Q: The target is the ATP-dependent Clp protease adaptor ClpS from Planctomycetota.

Target sequence: MTTREPEIEHASSGSENATATATRPAPPRLDRLPPYKVLLHNDDVNEVGHVVASIVELTPLRKEEAFHRTVEAHETGVSLILVTHKERAELYRDQFRTKRLSVSIEPGE

Starting nanobody, numbered sequentially along the chain: EVQLVESGGGLVQPGGSLRLSCAASGFTFRDYFMSWVRQAPGKGLEWIGTIFDRGGTLYNPSLKSLVTISRDNSKNTLYLQMNSLRAEDTATYYCAAFNFGDDGGRLTIMTYWGQGTTVTVSS

A model of the two together, with the target as the first chain:
Amino acid sequence: MTTREPEIEHASSGSENATATATRPAPPRLDRLPPYKVLLHNDDVNEVGHVVASIVELTPLRKEEAFHRTVEAHETGVSLILVTHKERAELYRDQFRTKRLSVSIEPGE
Amino acid sequence: EVQLVESGGGLVQPGGSLRLSCAASGFTFRDYFMSWVRQAPGKGLEWIGTIFDRGGTLYNPSLKSLVTISRDNSKNTLYLQMNSLRAEDTATYYCAAFNFGDDGGRLTIMTYWGQGTTVTVSS
């Protein structure tokens, strides 16, 4: 029980508790959690079908867009699959690794 | 049983135009993504473009001003129109077929390749 509150909530609640009266009707912070790019890298080992199927299985992309990203990675070395929050991007990277595909993440704009 | 046969290759002068064909048999052509890919002597494969089963097209950005891909589902034939040909367009040109059909919510993937037709651009 105590592990939940001492470390995690003080870090996040310190931000929110301190700001409630100071920022008042502030607009949403667009840069509060920077977006992360999920990048598919070229891979000469895996067949196009496996790559497309993996993208369709793991992401909301449909087959045509998955095909586009697969070919783009092959032709240019890298393709942007999607942009999401850091924790979800890390999950995607780990999921793609289980498919033996080369995926990296980086902060995006 | 599945066959993809490219034709229309040959010698063409720089600045010329050429139309390649890929005749397909042994599968339901209209349900496949169809692609053109080329390989220049001593080089790797270069994707030219893809025409989807529903007719949309996607091109390699470096080639899009030079090529047009089309398909005729009634003739089971894929086409590649190439214009303003240059010596660097000398290559073997392959067609490929990719079935990404939706079998009750599951993606079924089958891939076939042709044997290629050679295009030489030379004075």
């Amino acid at each position: 029980m105590t592990t939940r509150e001492p470390e995690i909530e003080h870090a996040s609640s310190g931000s929110e508790n301190a700001t409630a009266t100071a920022t008042r009707p502030a607009p949403p912070r667009l840069d509060r959690l920077p977006p992360y790019k999920v990048l598919l890298h070229n891979d000469d080992v895996n067949e196009v079908g496996h790559v497309v199927a993996s993208i369709v299985e793991l992401t909301p992309l449909r087959k045509e867009e998955a095909f586009h990203r697969t070919v783009e990675a092959h032709e240019t070395g890298v393709s942007l699959i999607l942009v999401t929050h850091k924790e979800r991007a890390e999950l995607y990277r780990d999921q793609f690794r289980t498919k033996r595909l080369s995926v990296s993440i980086e902060p995006g704009e | 049983e599945v066959q993809l046969v490219e034709s229309g290759g040959g010698l063409v002068q720089p600045g010329g135009s050429l139309r390649l064909s890929c005749a397909a048999s042994g599968f339901t052509f209209r349900d496949y993504f169809m692609s053109w890919v080329r390989q220049a002597p001593g080089k790797g494969l270069e994707w030219i473009g893809t025409i989807f089963d529903r007719g949309g097209t996607l091109y390699n950005p470096s080639l899009k001003s030079l090529v047009t891909i089309s398909r005729d589902n009634s003739k089971n034939t894929l086409y590649l129109q190439m214009n303003s040909l240059r010596a660097e367009d000398t290559a073997t040109y392959y067609c490929a077929a990719f079935n990404f059909g939706d079998d009750g919510g599951r993606l079924t993937i089958m891939t076939y390749w042709g044997q290629g037709t050679t295009v030489t651009v030379s004075s």

A: Every structure and every effect on binding described here comes from computation, not from measurement.

Q: What does F100D, in the binder's CDR3, do?

A: Predicted binding is greatly reduced. In the starting design, which serves as the template, F100 lies against V52, K63 and F67 of the target. With aspartate, the binder can no longer be placed reliably, probably because a short, charged side chain is a poor replacement for a ring on this largely nonpolar patch.

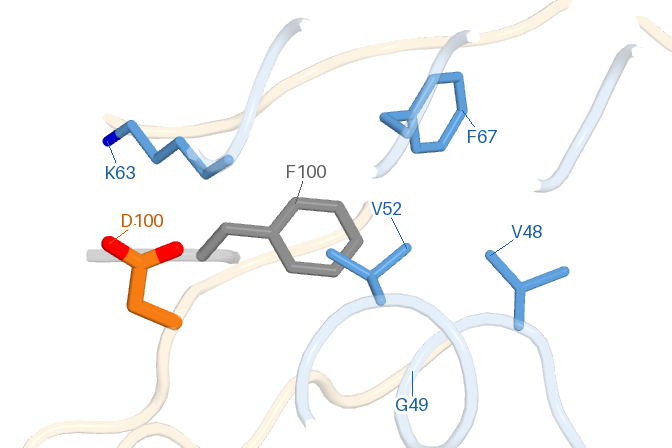
F100D overlaid on the template's pose, with the old side chain in gray, the new one in orange and target V48, G49, V52, K63 and F67 in blue. The close-ups each come from a single predicted structure, whose polar contacts are dashed; only those that persist from model to model count as bonds in the text.

Q: How about F33N, in CDR1?

A: This design ranks far lower than the template. The binder's F33 touches target K63, E64 and F67, where a ring can meet both another aromatic and the carbon stems of charged side chains. Asparagine is smaller and polar, and no dependable model of the complex emerges.

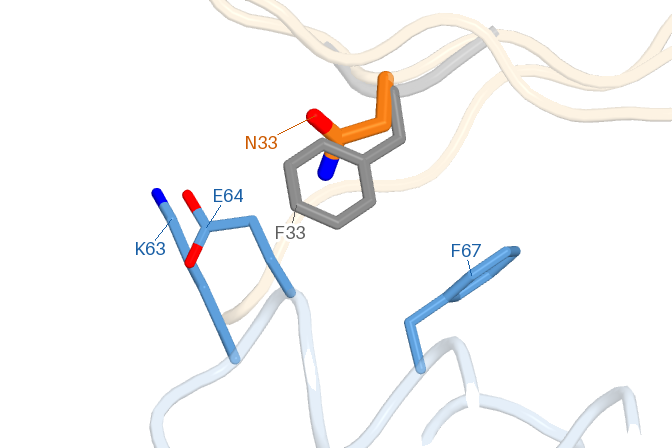
F33N on the template's pose, beside target K63, E64 and F67.

Q: And a positive charge there, F33R?

A: It is expected to be a much weaker binder. Arginine could in principle pair with target E64, but it would also sit near target K63 and give up the phenyl ring's contact with target F67. The binder's placement becomes uncertain.

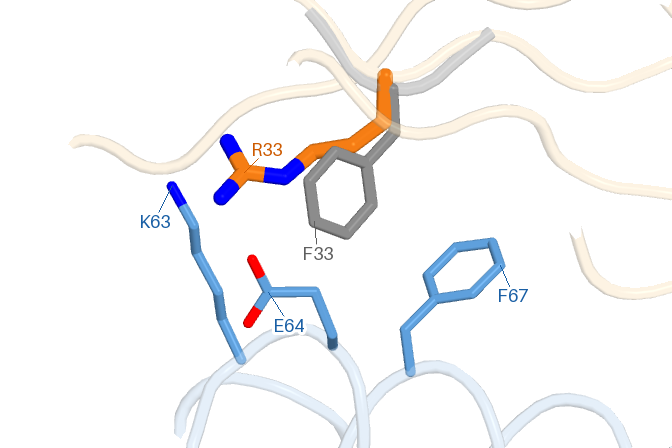
F33R superimposed on the template, with target K63, E64 and F67.

Q: What happens with F100Y?

A: Predicted binding falls sharply. Tyrosine adds only a hydroxyl to the ring that meets target V52, K63 and F67, yet the model no longer settles on a binding arrangement. The site may lack room or a partner for that polar group.

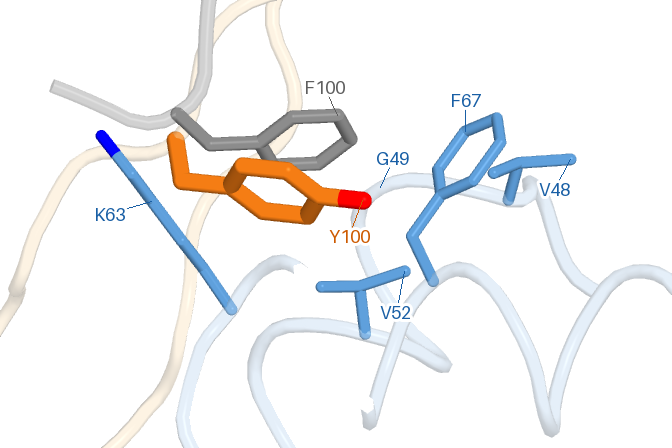
F100Y on the template's pose, among target V48, G49, V52, K63 and F67.

Q: How does F33K fare?

A: It ranks far below the template. Lysine has a long carbon stem but no flat face to offer target K63, E64 and F67. As with arginine, the complex is too uncertain to show any compensating salt bridge.

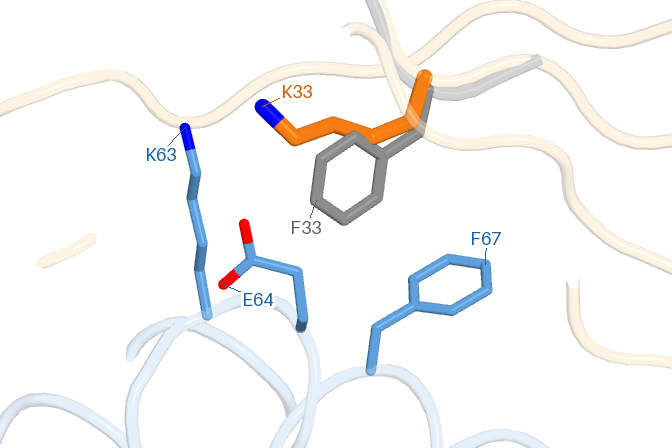
F33K overlaid on the template, near target K63, E64 and F67.

Q: What about a small residue, F33S?

A: Predicted binding is strongly reduced, and the binder has no well-defined position. Serine is presumably too short to span the surface that phenylalanine covers across target K63, E64 and F67.

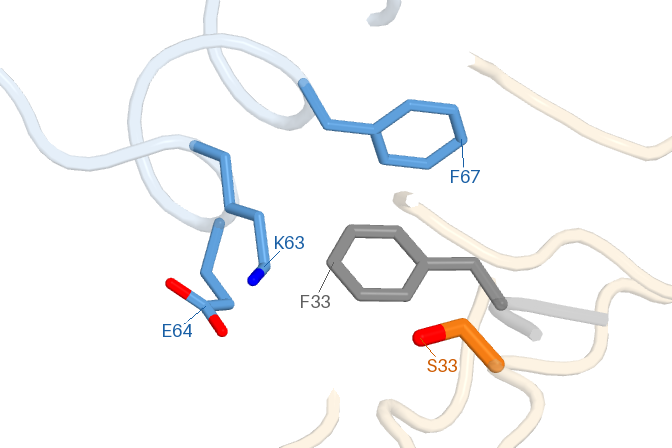
F33S with target K63, E64 and F67.

Q: And a hydrophobic one, F33I?

A: This too is expected to bind far more weakly. Isoleucine gives no trustworthy arrangement against target K63, E64 and F67, so nonpolar character alone seems insufficient. Together, these substitutions suggest that the size and flat shape of the ring matter.

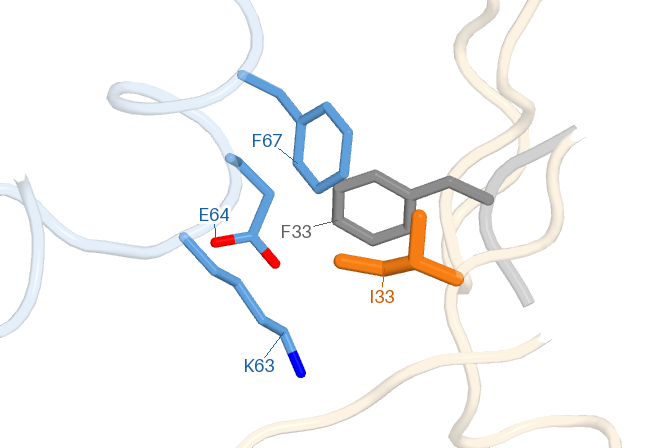
F33I next to target K63, E64 and F67.

Q: What is the effect of L107F, in CDR3?

A: Predicted binding is essentially unchanged, and the template keeps leucine. Leucine contacts A53 and V56 on a target helix, whereas phenylalanine contacts only A53. The position appears to tolerate the extra bulk without profiting from it.

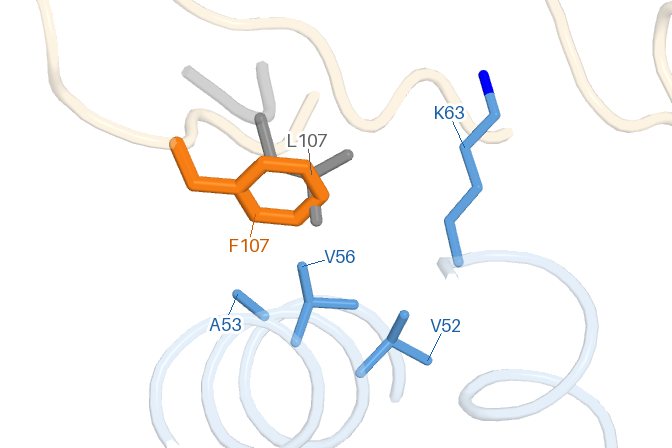
L107F with target V52, A53, V56 and K63.

Q: What about F52M, in CDR2?

A: The design ranks much lower. The binder's F52 rests against target E64 and F67, and with methionine the docking becomes unreliable. A flexible chain probably cannot reproduce the broad, rigid surface that the ring presents to them.

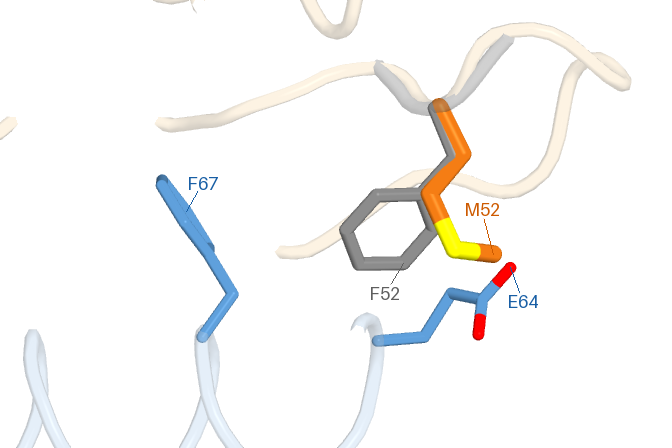
F52M on the template's pose, beside target E64 and F67.

Q: How does I109W, in CDR3, turn out?

A: Predicted binding is improved, and this design becomes the template. Isoleucine touches target G49 and A53; tryptophan keeps both, reaches target H50 and forms a hydrogen bond to target E47. Glycine leaves an open spot on a helix, which plausibly suits a broad indole ring. The binder also shifts, bringing its F100 against target G49 and its L107 against target V52, so the gain may extend beyond the tryptophan's own contacts.

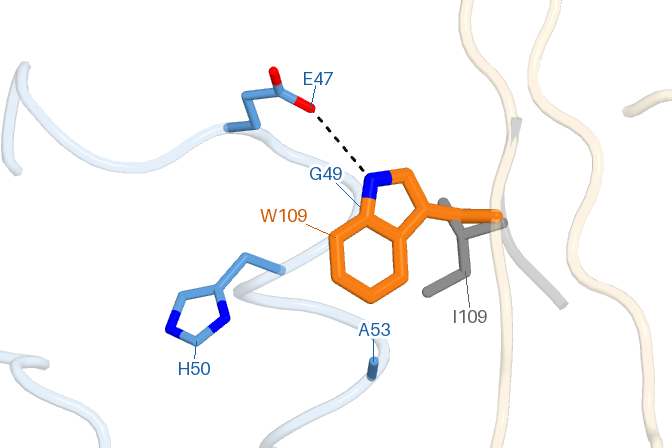
I109W among target E47, G49, H50 and A53.

Q: And W109L at the same position?

A: It ranks far lower than the new template, so tryptophan stays. Leucine retains only target G49, losing H50, A53 and the hydrogen bond to E47. Elsewhere, the binder's F98 leaves target V48 and F67, and its W47 loses a backbone hydrogen bond to target E75. The large ring may help seat the whole binder.

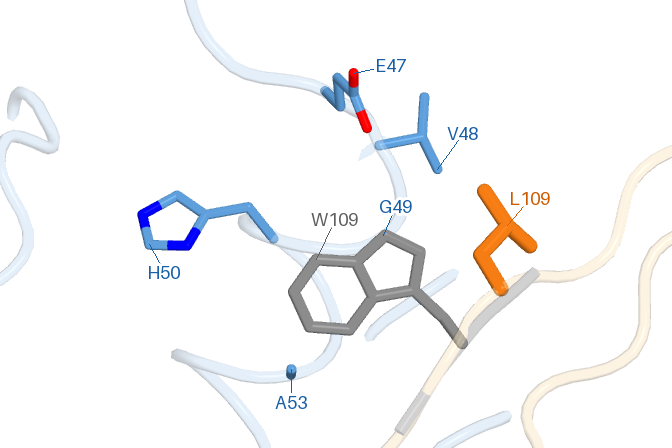
W109L with target E47, V48, G49, H50 and A53.

Q: What does D53H, in CDR2, do?

A: Predicted binding drops steeply, and the binder's position is left unresolved. In the template, its D53 is close to the like charge of target E64, so that contact does not explain the loss. In the starting design D53 also forms a salt bridge with target K63, which hints that the negative charge is useful here.

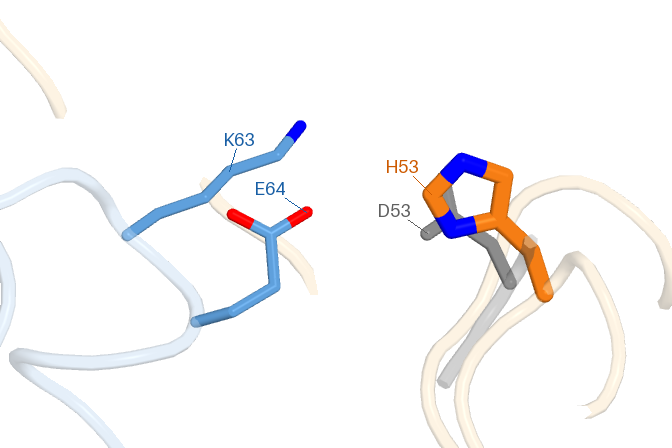
D53H overlaid on the template's pose, with target K63 and E64.

Q: How does F33N behave now that the binder carries W109?

A: Again it is expected to be a far weaker binder. F33 still meets target K63, E64 and F67 in this template, and asparagine still yields no credible complex. The tryptophan apparently cannot make up for that ring.

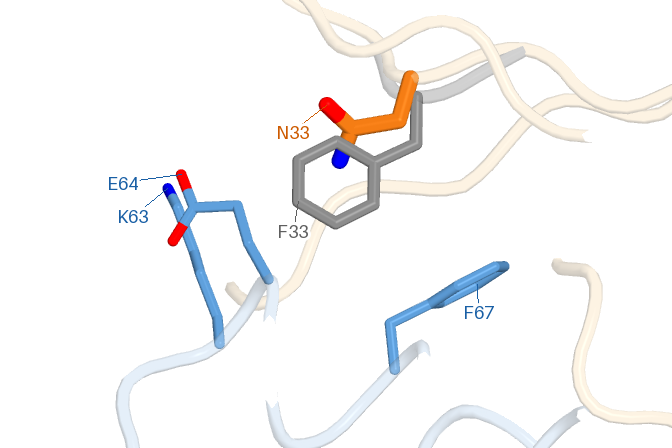
F33N laid onto the W109 template, near target K63, E64 and F67.

Q: And F100Y on this template?

A: It ranks lower. Here F100 contacts target G49, V52 and F67 and has a backbone hydrogen bond to target K63, while tyrosine only leans on K63. The binder's W109 picks up target V52, but its L107 loses target V52 and A53, and its F98 loses target V48. The hydroxyl seems to disturb the fit of the surrounding loop.

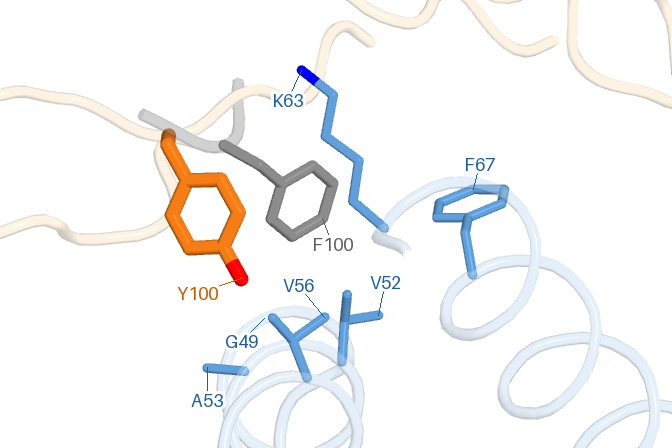
F100Y among target G49, V52, A53, V56, K63 and F67.

Q: What happens with T50Y, in CDR2?

A: Predicted binding is greatly reduced. The binder's small T50 sits against target F67, as do its F33, F52 and F100. Tyrosine may overcrowd that cluster, although the resulting model is too uncertain to show a clash.

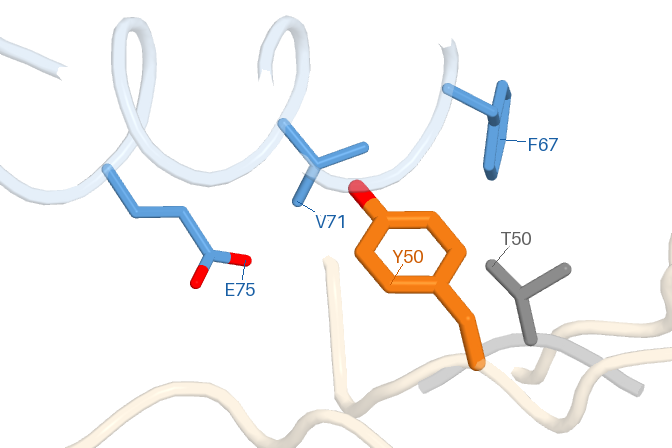
T50Y with target F67, V71 and E75.

Q: What about F100D in the presence of W109?

A: A weaker binder is expected. Aspartate only grazes target K63 and gives up the ring's contacts with target G49, V52 and F67. The binder shifts, and its L107 comes away from target V52 and A53. Both substitutions at position 100 cost less on this template than on the starting one, but phenylalanine is still preferred.

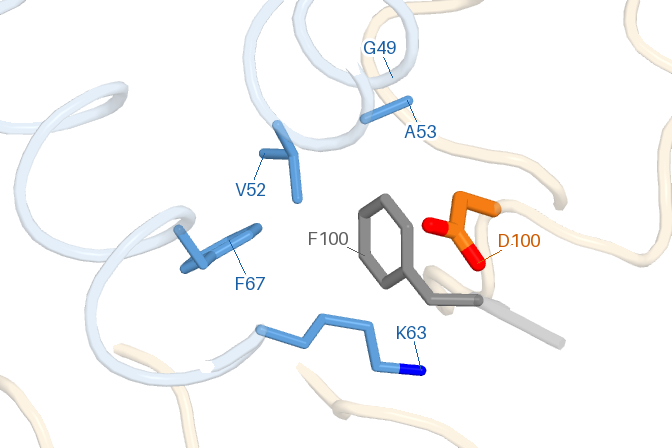
F100D beside target G49, V52, A53, K63 and F67.

Q: How does L107V fare?

A: It ranks higher and is carried forward as the template. Like leucine, valine contacts target A53 and V56, but it trades target V52 for E57. A compact, branched side chain may let the loop lie more comfortably along this helix, though the contacts alone do not establish why.

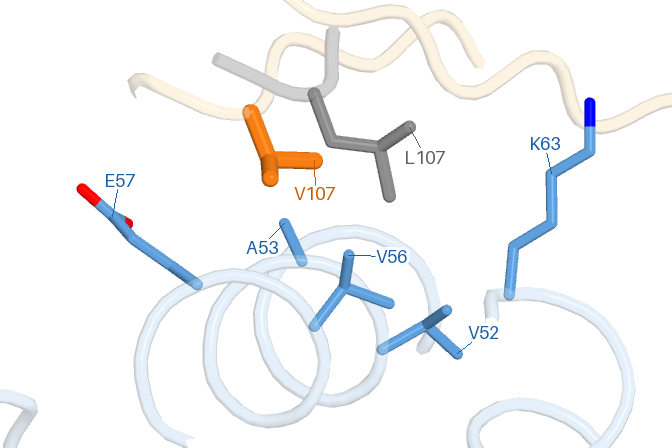
L107V with target V52, A53, V56, E57 and K63.

Q: What is the effect of R54S, in CDR2?

A: Predicted binding is reduced, so arginine stays. This happens even though R54 has no persistent target contact and serine gains a hydrogen bond to target E64. Contacts also change farther away: binder N60 loses its hydrogen bond to target E75, binder F98 loses target V48, binder F100 swaps target G49 for A53, and binder W109 gains target V52. The losses may outweigh the gains, or the arginine's charge may help at a distance.

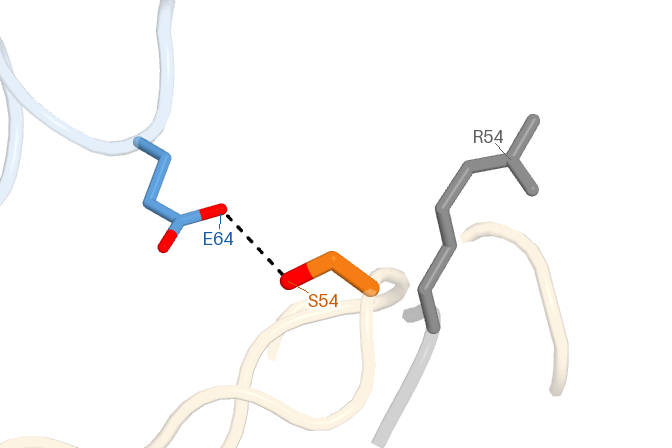
R54S beside target E64.

Q: And N99Y, in CDR3?

A: This is expected to be a stronger binder, and it becomes the template. Neither asparagine nor tyrosine makes lasting contact with the target, and the only addition is that the binder's W109 now rests against target E47. Tyrosine might support the loop between binder F98 and F100, but the contacts leave the reason open.

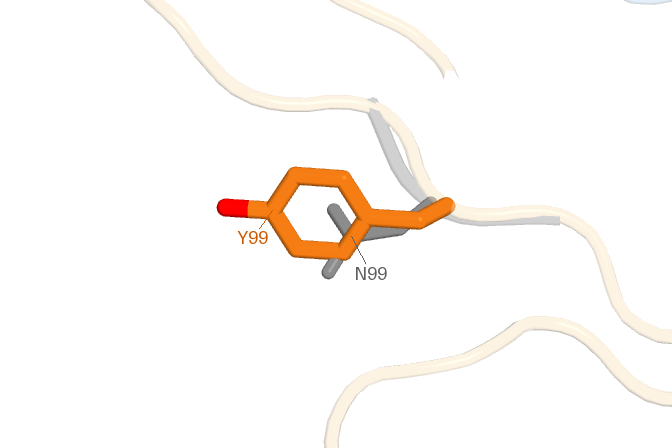
N99Y, with no target residue near enough to be drawn.

Q: Which design ranks highest overall?

A: The one carrying N99Y/L107V/I109W, whose predicted binding is greatly improved over the start and whose interface is modelled with confidence.

Its sequence is: EVQLVESGGGLVQPGGSLRLSCAASGFTFRDYFMSWVRQAPGKGLEWIGTIFDRGGTLYNPSLKSLVTISRDNSKNTLYLQMNSLRAEDTATYYCAAFYFGDDGGRVTWMTYWGQGTTVTVSS

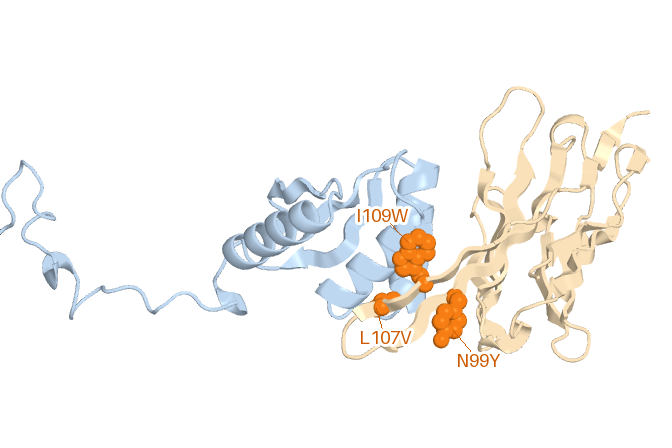
The whole final complex, with the target in pale blue, the binder in pale orange and the side chains that differ from the start as orange spheres.

Q: What does this target want from a binder?

A: The predictions favor phenylalanines around target F67, supplied by binder F33, F52 and F100, with the small T50 alongside. Binder F98 joins this cluster, although no design varies it. Along the target's stretch from E47 to E57, they favor a large tryptophan at binder position 109, over target G49 and H50, and a compact valine at 107, by target A53, V56 and E57. Tyrosine is preferred over asparagine at binder position 99, apparently for indirect reasons.

Polar contacts complete the final model. Binder D53 forms a salt bridge with target K63 and is worth keeping, as is its neighbor R54. Binder R106 pairs with target E57, and the framework's W47 and N60 engage target E75, but no substitution tests their importance.

The predictions disfavor polar, charged or aliphatic replacements for the central rings, even an added hydroxyl at binder position 100, as well as a bulky residue at 50 or a smaller one at 109. A new hydrogen bond, as with R54S, is not enough to improve predicted binding, so each substitution has to be judged across the whole interface.